# Reading the interface between a minibinder and an HxlR family regulator

The starting design was a 90-residue minibinder with three helices, the first two of which lay against its target, an HxlR family transcriptional regulator from Halobacteria. Every structure and binding effect described here was computed rather than measured.

Target sequence: MLNDQRYKYTSNDSQILMTGPSEQADVPDLSAGLSREEASALRESFGAEEQKRISQTVAELLDLLGKTHTMAVLSAFAFAEGPLRFSDLETELDVAPNTLSTRLQDLTEAGLLDREAYNEVPPRVEYTPTENAESLFPVFAHLHHWAIEYEL

Starting binder: MDDDDDDDERYERMARRIERRSLRILDRYLKRHGIRSVRELFLFAVGLGDFFAMVLAERLGLSFEKEEELAERLKRALRRRVRRYLRENR

Predicted starting complex, target first:
Amino acid sequence: MLNDQRYKYTSNDSQILMTGPSEQADVPDLSAGLSREEASALRESFGAEEQKRISQTVAELLDLLGKTHTMAVLSAFAFAEGPLRFSDLETELDVAPNTLSTRLQDLTEAGLLDREAYNEVPPRVEYTPTENAESLFPVFAHLHHWAIEYEL
Amino acid sequence: MDDDDDDDERYERMARRIERRSLRILDRYLKRHGIRSVRELFLFAVGLGDFFAMVLAERLGLSFEKEEELAERLKRALRRRVRRYLRENR
């Protein structure tokens, strides 16, 4: 309970003093989001089939991320300055090789990693996170912070 | 016995590296999504800062206080980039 920062967005960022008109006037109200008209138009653009597809995508994502070590594998790329090989991930992660191989395959098939094999002898295989994976990083932080406060 | 100054220099190098990487990810996100929701842009930036602070804190064994300090540092840079984007694309 003492870790009261579930969502650090609530800092005093909204307390901007009027010191310069262009800088102060351009900062949006962080609580506002979409206007009522914009939100209504967005919801009307979703048909029943698109809502079903979105729900199915979320379910599939949660099934994938819930597999042991999946989020750890993706998070290992946070410090990567370039592509990683299997051996780089083995060194960084305490994960059995067969499990790591399966996770890399699953993540590649889901479009969260790019796998490149180079024509060398022996072949060199490298992995890079996709933009889809990078867009999930904020979700990982939120889940981690939730788990600090709660147990299942 | 290594000096505490070496640990501080390693921390700063890694903090700068994750700051640059988080800004590159934010730039790709801004290109992909544009200005659909100002709230969503800031939420993404905040969550990205929290993510990289968390990963570095775990890597280096940082205290919670140091992790929060790092997260605020990253969020300031990321929010500044979002604000600049909004001014340039109004």
């Amino acid at each position: 309970m003492l870790n009261d920062q579930r969502y650090k967005y609530t800092s005093n960022d909204s307390q901007i003093l009027m010191t310069g008109p262009s800088e102060q006037a351009d900062v949006p109200d962080l609580s506002a989001g979409l206007s009522r008209e914009e939100a209504s138009a967005l919801r009307e653009s979703f048909g029943a089939e698109e809502q079903k597809r979105i729900s199915q995508t979320v379910a599939e994502l949660l099934d994938l991320l819930g597999k042991t070590h999946t989020m750890a594998v993706l998070s290992a790329f946070a410090f990567a300055e370039g592509p990683l090989r299997f051996s780089d991930l083995e060194t960084e992660l305490d994960v059995a090789p067969n499990t790591l191989s399966t996770r890399l395959q699953d993540l590649t098939e889901a479009g969260l990693l790019d796998r490149e094999a180079y024509n060398e002898v022996p072949p060199r295989v490298e992995y890079t996170p996709t933009e889809n994976a990078e867009s999930l990083f904020p979700v990982f932080a939120h889940l981690h912070h939730w788990a600090i406060e709660y147990e299942l | 016995m290594d000096d505490d100054d070496d640990d501080d220099e390693r921390y700063e190098r890694m903090a700068r590296r994750i700051e640059r990487r988080s800004l590159r990810i934010l730039d790709r996100y801004l290109k992909r999504h544009g200005i659909r929701s100002v709230r969503e842009l800031f939420l993404f930036a905040v969550g990205l800062g929290d993510f990289f602070a968390m990963v570095l804190a775990e890597r280096l064994g940082l205290s919670f206080e140091k992790e929060e300090e790092l997260a605020e540092r990253l969020k300031r840079a990321l929010r500044r980039r979002v604000r600049r984007y909004l001014r340039e694309n109004r």

The binder's Met14, Ile18, Val55, Leu56 and Arg59 gathered around the target's Phe79, while its Ile25, Leu48, Phe51 and Phe52 met the target's Phe137. Binder arginines formed salt bridges with target Glu81, Glu92 and Glu134, and helix 3 reached the target's N-terminal segment.

## The face of helix 1

The first variant, I18F/I25K, replaced binder Ile18, which rested on target Phe79, and Ile25, which lay against target Glu134 and Phe137. Built from the starting design, it was predicted to be a far weaker binder. No reliable pose emerged. A charged lysine may suit an aromatic neighbour poorly, or the larger ring at position 18 may have crowded the interface.

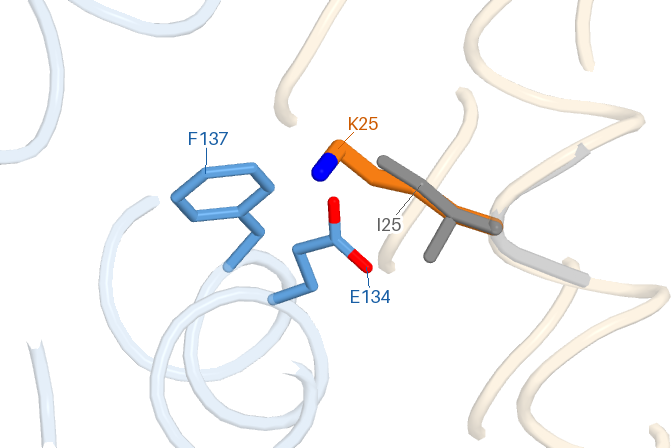
I25K is overlaid on the earlier pose near target Glu134 and Phe137, with the old side chain gray, the new one orange and target residues blue. Throughout, dashed lines are the polar contacts of just the one model drawn; the text goes by what most predictions agree on, which may be fewer bonds.

## Helices 2 and 3 and the target's N-terminal region

F42W/A71L/R83S changed three binder residues that had no lasting contact with the target. It left the modelled hold far looser than that of the running best, still the starting design. The binder could not be placed with confidence. Lost contacts do not explain this, though the bulkier tryptophan or leucine might have disturbed the binder's own packing.

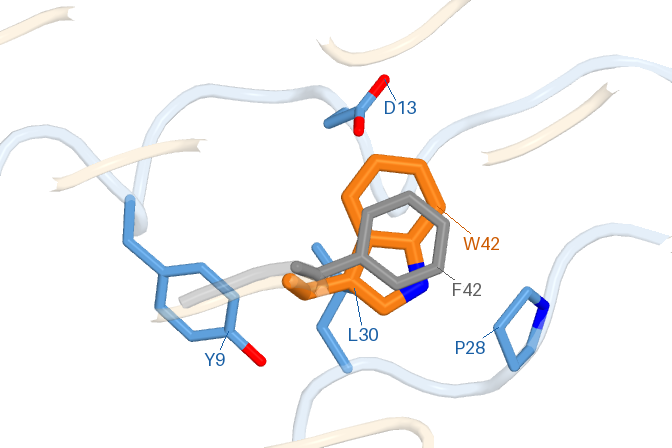
F42W is overlaid on the earlier pose with target Tyr9, Asp13, Pro28 and Leu30.

In V38A/F64P/R83E, only binder Phe64 had a regular partner, target Asn3. This sequence was predicted to bind more loosely. The pose moved, and none of the new residues engaged the target. Proline both removes the ring and lacks the backbone NH that a helix uses for hydrogen bonding, making it a plausible cause.

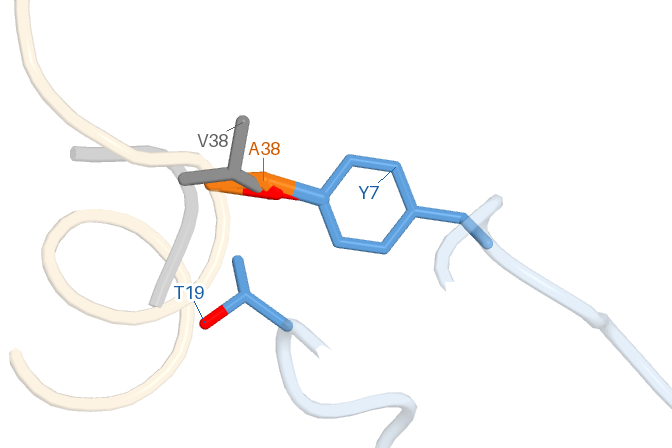
V38A is shown with target Tyr7 and Thr19.

E72Q/R79K altered binder Glu72, which grazed target Lys8, and Arg79, which formed a salt bridge with target Asp13. Computed binding was roughly steady, and the variant was not kept. Both contacts disappeared, but in the shifted pose binder Arg39 reached the target's Asp29 backbone, Leu34 and Glu38. One set of peripheral interactions may have compensated for the other.

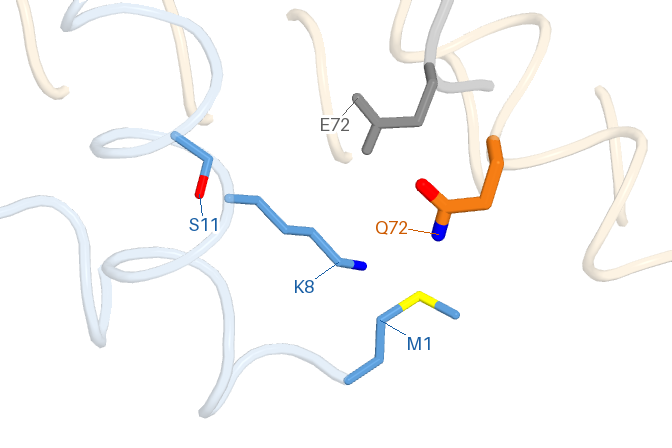
E72Q is shown with target Met1, Lys8 and Ser11.

D6E/M54R/F64P replaced the binder's unengaged Asp6, its Met54 on target Ala141 and His144, and its Phe64 on target Asn3. The predicted change in binding was a decrease. As the pose shifted, binder Arg54 retained only His144, and Pro64 again had no partner. Sharing F64P with an earlier loss made that replacement suspect, although the arginine could have contributed.

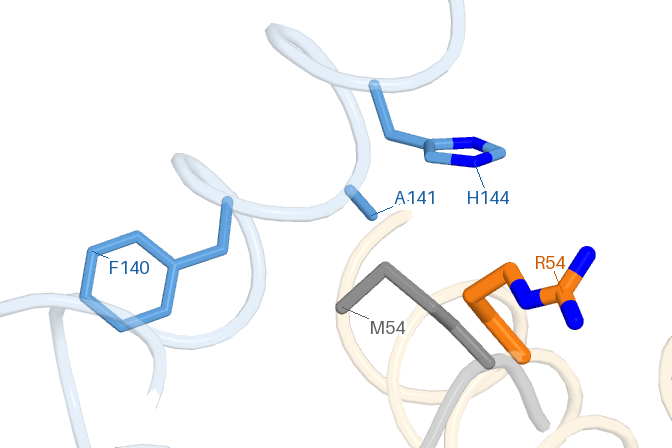
M54R is shown with target Phe140, Ala141 and His144.

## The patch around target Phe137

L48W/E72V changed binder Leu48, seated on target Phe137 and Pro138, and Glu72, which brushed target Lys8. Compared with the running best, it was modelled as much the weaker binder. There was no dependable pose to inspect, but tryptophan was probably too large for a space that fitted leucine.

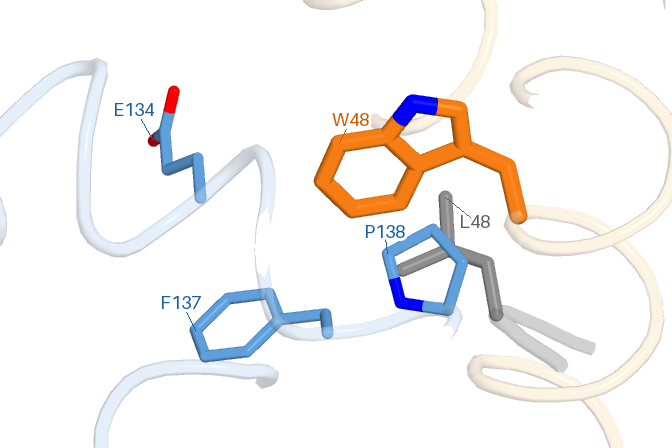
L48W is shown with target Glu134, Phe137 and Pro138.

L48M/F51Y/L86I involved the same binder leucine, the unengaged Leu86, and Phe51, which nestled among target Ser75, Ala78, Phe137 and Phe140. The predicted hold became far looser, with no convincing placement. Tyrosine adds a hydroxyl that is costly to bury without a hydrogen-bond partner. That could explain the loss, as could the more flexible methionine at position 48.

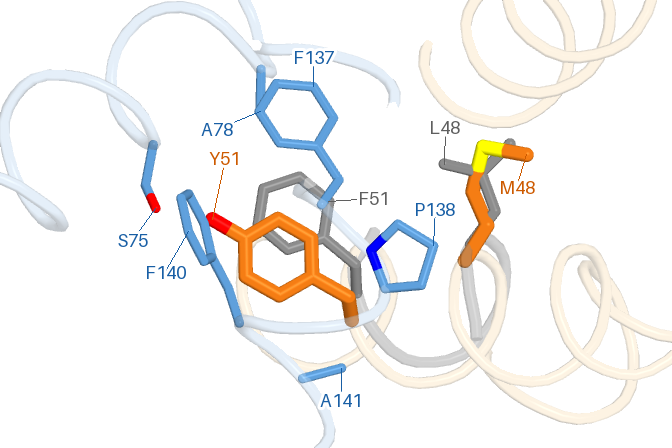
F51Y and L48M are overlaid on the earlier pose with target Ser75, Ala78, Phe137, Pro138 and Phe140.

## The rim of the interface

V38A/F64A/R90A trimmed three binder side chains, of which only Phe64 touched the target, at Asn3. This sequence was expected to bind more loosely. The pose shifted and that contact vanished. Since alanine suits a helix, the losses involving position 64 may reflect the missing ring more than any distortion by proline.

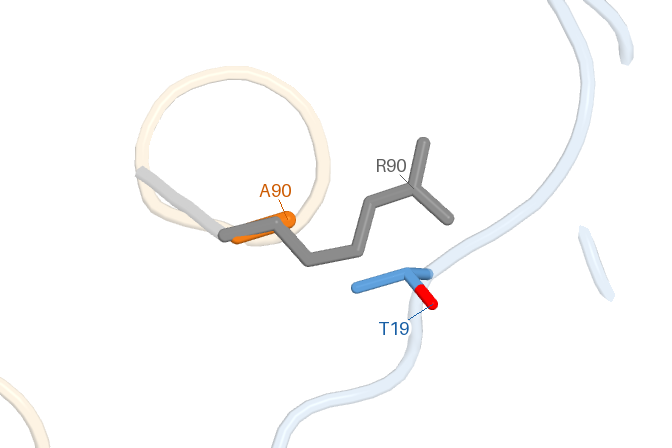
R90A is shown with target Thr19.

R10E/R24D reversed the charges of two binder arginines on helix 1, neither in steady contact with the target. Predicted binding was higher, and this variant became the running best. The pose adjusted, but neither acid found a partner, so their contacts do not explain the gain. Less repulsion along an arginine-rich stretch of helix is one possibility.

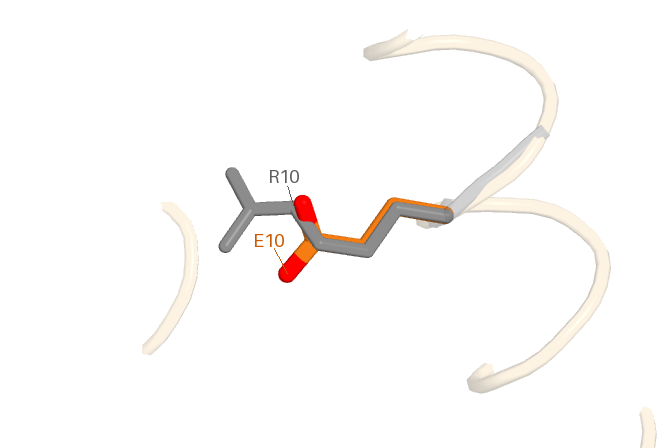
R10E is shown with no target residue close enough to draw.

## The connecting loop and helix 2

On that background, R20E/I35T/F51Q replaced binder Arg20, now paired with target Glu81, loop residue Ile35, which skimmed target Leu17, and Phe51 in its largely nonpolar pocket. The computed result was a large decrease in binding, without a trustworthy pose. Glutamine probably filled the pocket poorly, and a glutamate facing target Glu81 would turn attraction into repulsion.

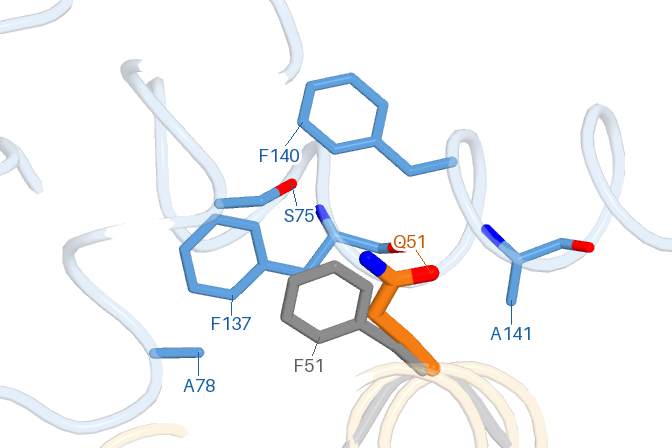
F51Q is overlaid on the earlier pose with target Ser75, Ala78, Phe137 and Phe140.

I35S/F42L/L43E changed binder Ile35, with its faint touch on target Leu17, and two helix 2 residues lacking regular partners. It was predicted to be the stronger binder and became the running best. The pose moved, none of the new side chains engaged the target, and binder Val55 lost touch with target Ala78. The contacts offer no explanation, though the binder's own fold may have benefited.

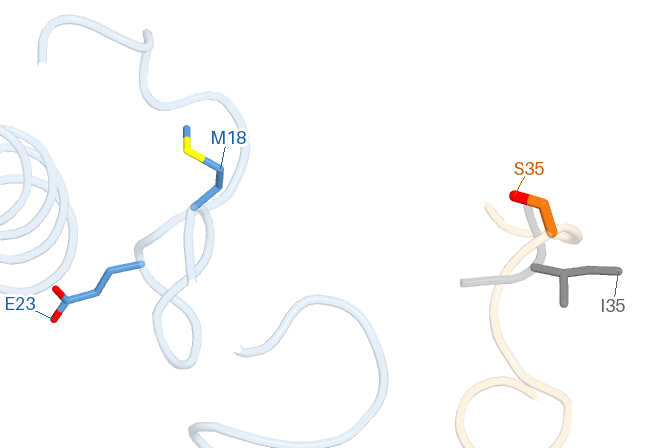
I35S is shown with target Met18 and Glu23.

## Target Phe79 and the surrounding helices

F52M/M54S/L56F replaced binder Phe52 on target Ala78, Met54 on target Ala141 and His144, and Leu56 on target Phe79. It left the modelled hold about as it was and was not carried forward. In the shifted pose, binder Met52 touched target Ala78 and Phe137, Phe56 stayed on Phe79, and Ser54 had no partner. Binder Arg59 gained target Ala76, while binder Ile18 and Phe51 lost target Phe79 and Ser75, respectively. Gains and losses may have cancelled.

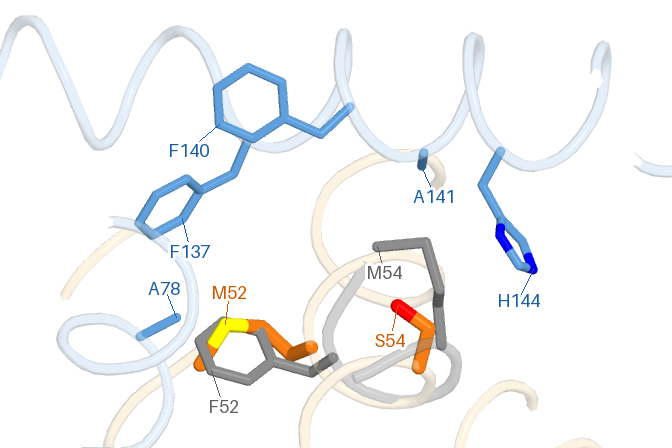
F52M and M54S are shown with target Ala78, Phe137, Phe140, Ala141 and His144.

R17N/I25Y/V55T removed binder Arg17, which lay on target Phe79, hydrogen-bonded to its backbone and paired with target Glu81. It also replaced binder Ile25 on target Glu134 and Phe137, and Val55 on target Phe79. This sequence was predicted to bind far more loosely, and its placement was uncertain. Asparagine cannot form the salt bridge, tyrosine adds bulk, and threonine brings polarity to a nonpolar contact, so any of them could have hurt.

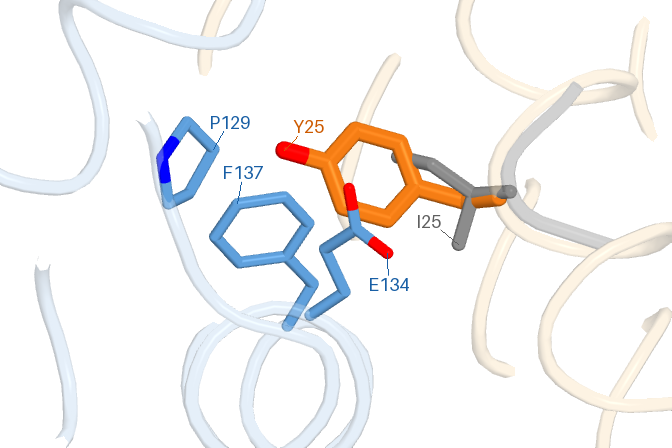
I25Y is overlaid on the earlier pose with target Pro129, Glu134 and Phe137.

D7S/V38A changed two binder residues without stable target contacts. Expected binding was essentially steady, so the running best stood. Neither new residue engaged the target. This suggested that V38A had been a bystander in the earlier variants that also removed binder Phe64.

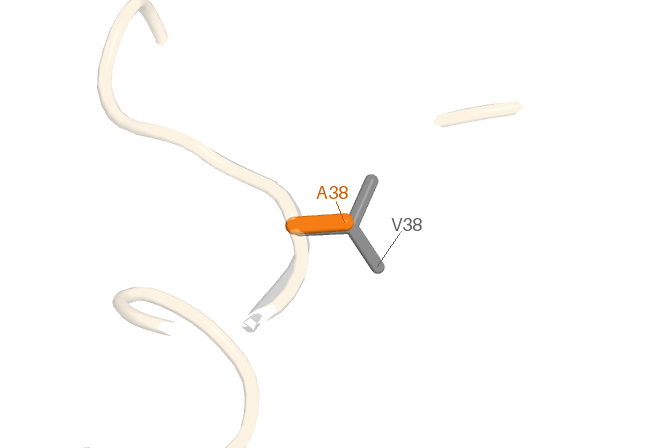
V38A is shown with no target residue near enough to draw.

R17P/I25F/V55F returned to binder Arg17 at target Phe79 and Glu81, Ile25 at target Glu134 and Phe137, and Val55 at target Phe79. Predicted binding fell sharply, and no credible pose was found. Proline probably disrupted helix 1 as well as removing the salt bridge, and the two rings may have overfilled their sites.

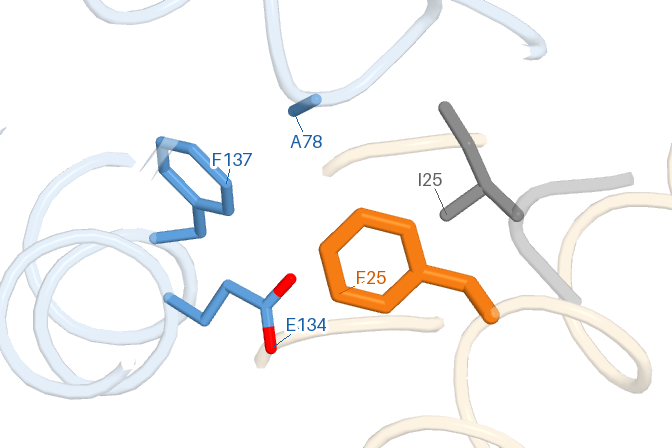
I25F is shown with target Ala78, Glu134 and Phe137.

Y29W/V55L/R83E replaced the binder's unengaged Tyr29 and Arg83, along with Val55 on target Phe79. Built from the running best, it was modelled as the stronger binder and was kept. Binder Trp29 lightly touched target Ser135, Leu55 remained on target Phe79, and Glu83 stayed free, while binder Phe51 lost target Ser75. Leucine favors helices more than valine and keeps the contact aliphatic, which may have helped, but no single replacement can take the credit.

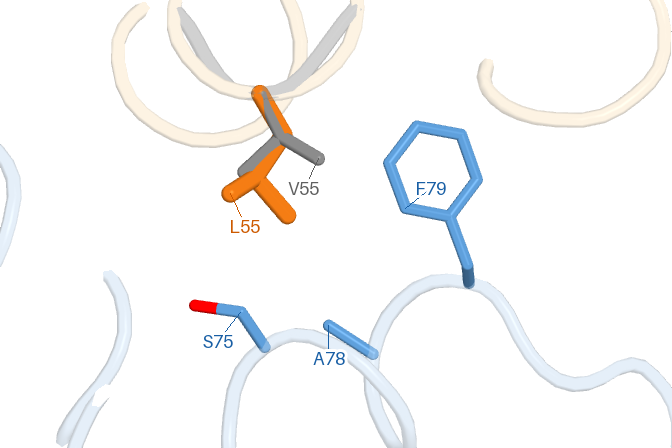
V55L is shown with target Ser75, Ala78 and Phe79.

## The interface as a whole

That last variant was the best overall. It carried R10E/R24D/Y29W/I35S/F42L/L43E/V55L/R83E and was predicted to bind far better than the start, with a confidently modelled interface.

Final binder: MDDDDDDDEEYERMARRIERRSLDILDRWLKRHGSRSVRELLEFAVGLGDFFAMLLAERLGLSFEKEEELAERLKRALRRRVERYLRENR

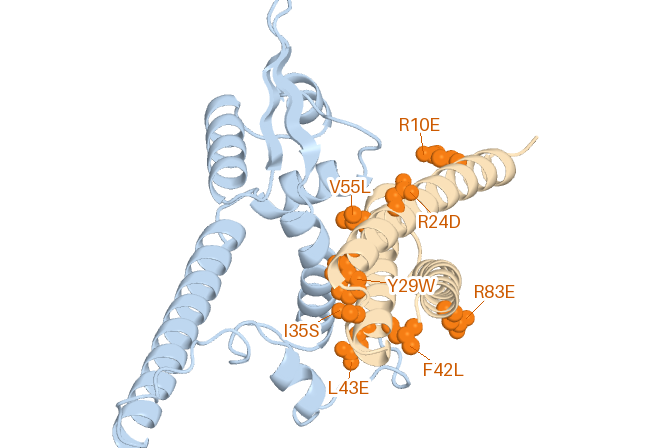
The final complex is shown with the target pale blue, the binder pale orange and the side chains that differ from the start as orange spheres.

The predictions favor a snug nonpolar fit around two target phenylalanines. Target Phe137 was covered by binder Ile25, Leu48, Phe51 and Phe52, suggesting medium aliphatic side chains at 25 and 48 and a plain aromatic ring at 51. Target Phe79 was surrounded by binder Met14, Ile18, Leu55 and Leu56. At the acidic rim, the favored design used arginines at 17, 20, 28, 32 and 59 for salt bridges, and at 21 for hydrogen bonds to the target backbone.

The predictions also favor keeping binder Phe64, whereas positions 52, 54 and 56 tolerated a joint change. Most retained replacements lay outside the direct contacts, so such positions deserve exploring. Because replacements always came in groups, the cautions are inferences: avoid aromatic bulk or charge at binder position 25, tryptophan at 42 or 48, polar groups at 51, and loss of the arginines facing target Glu81.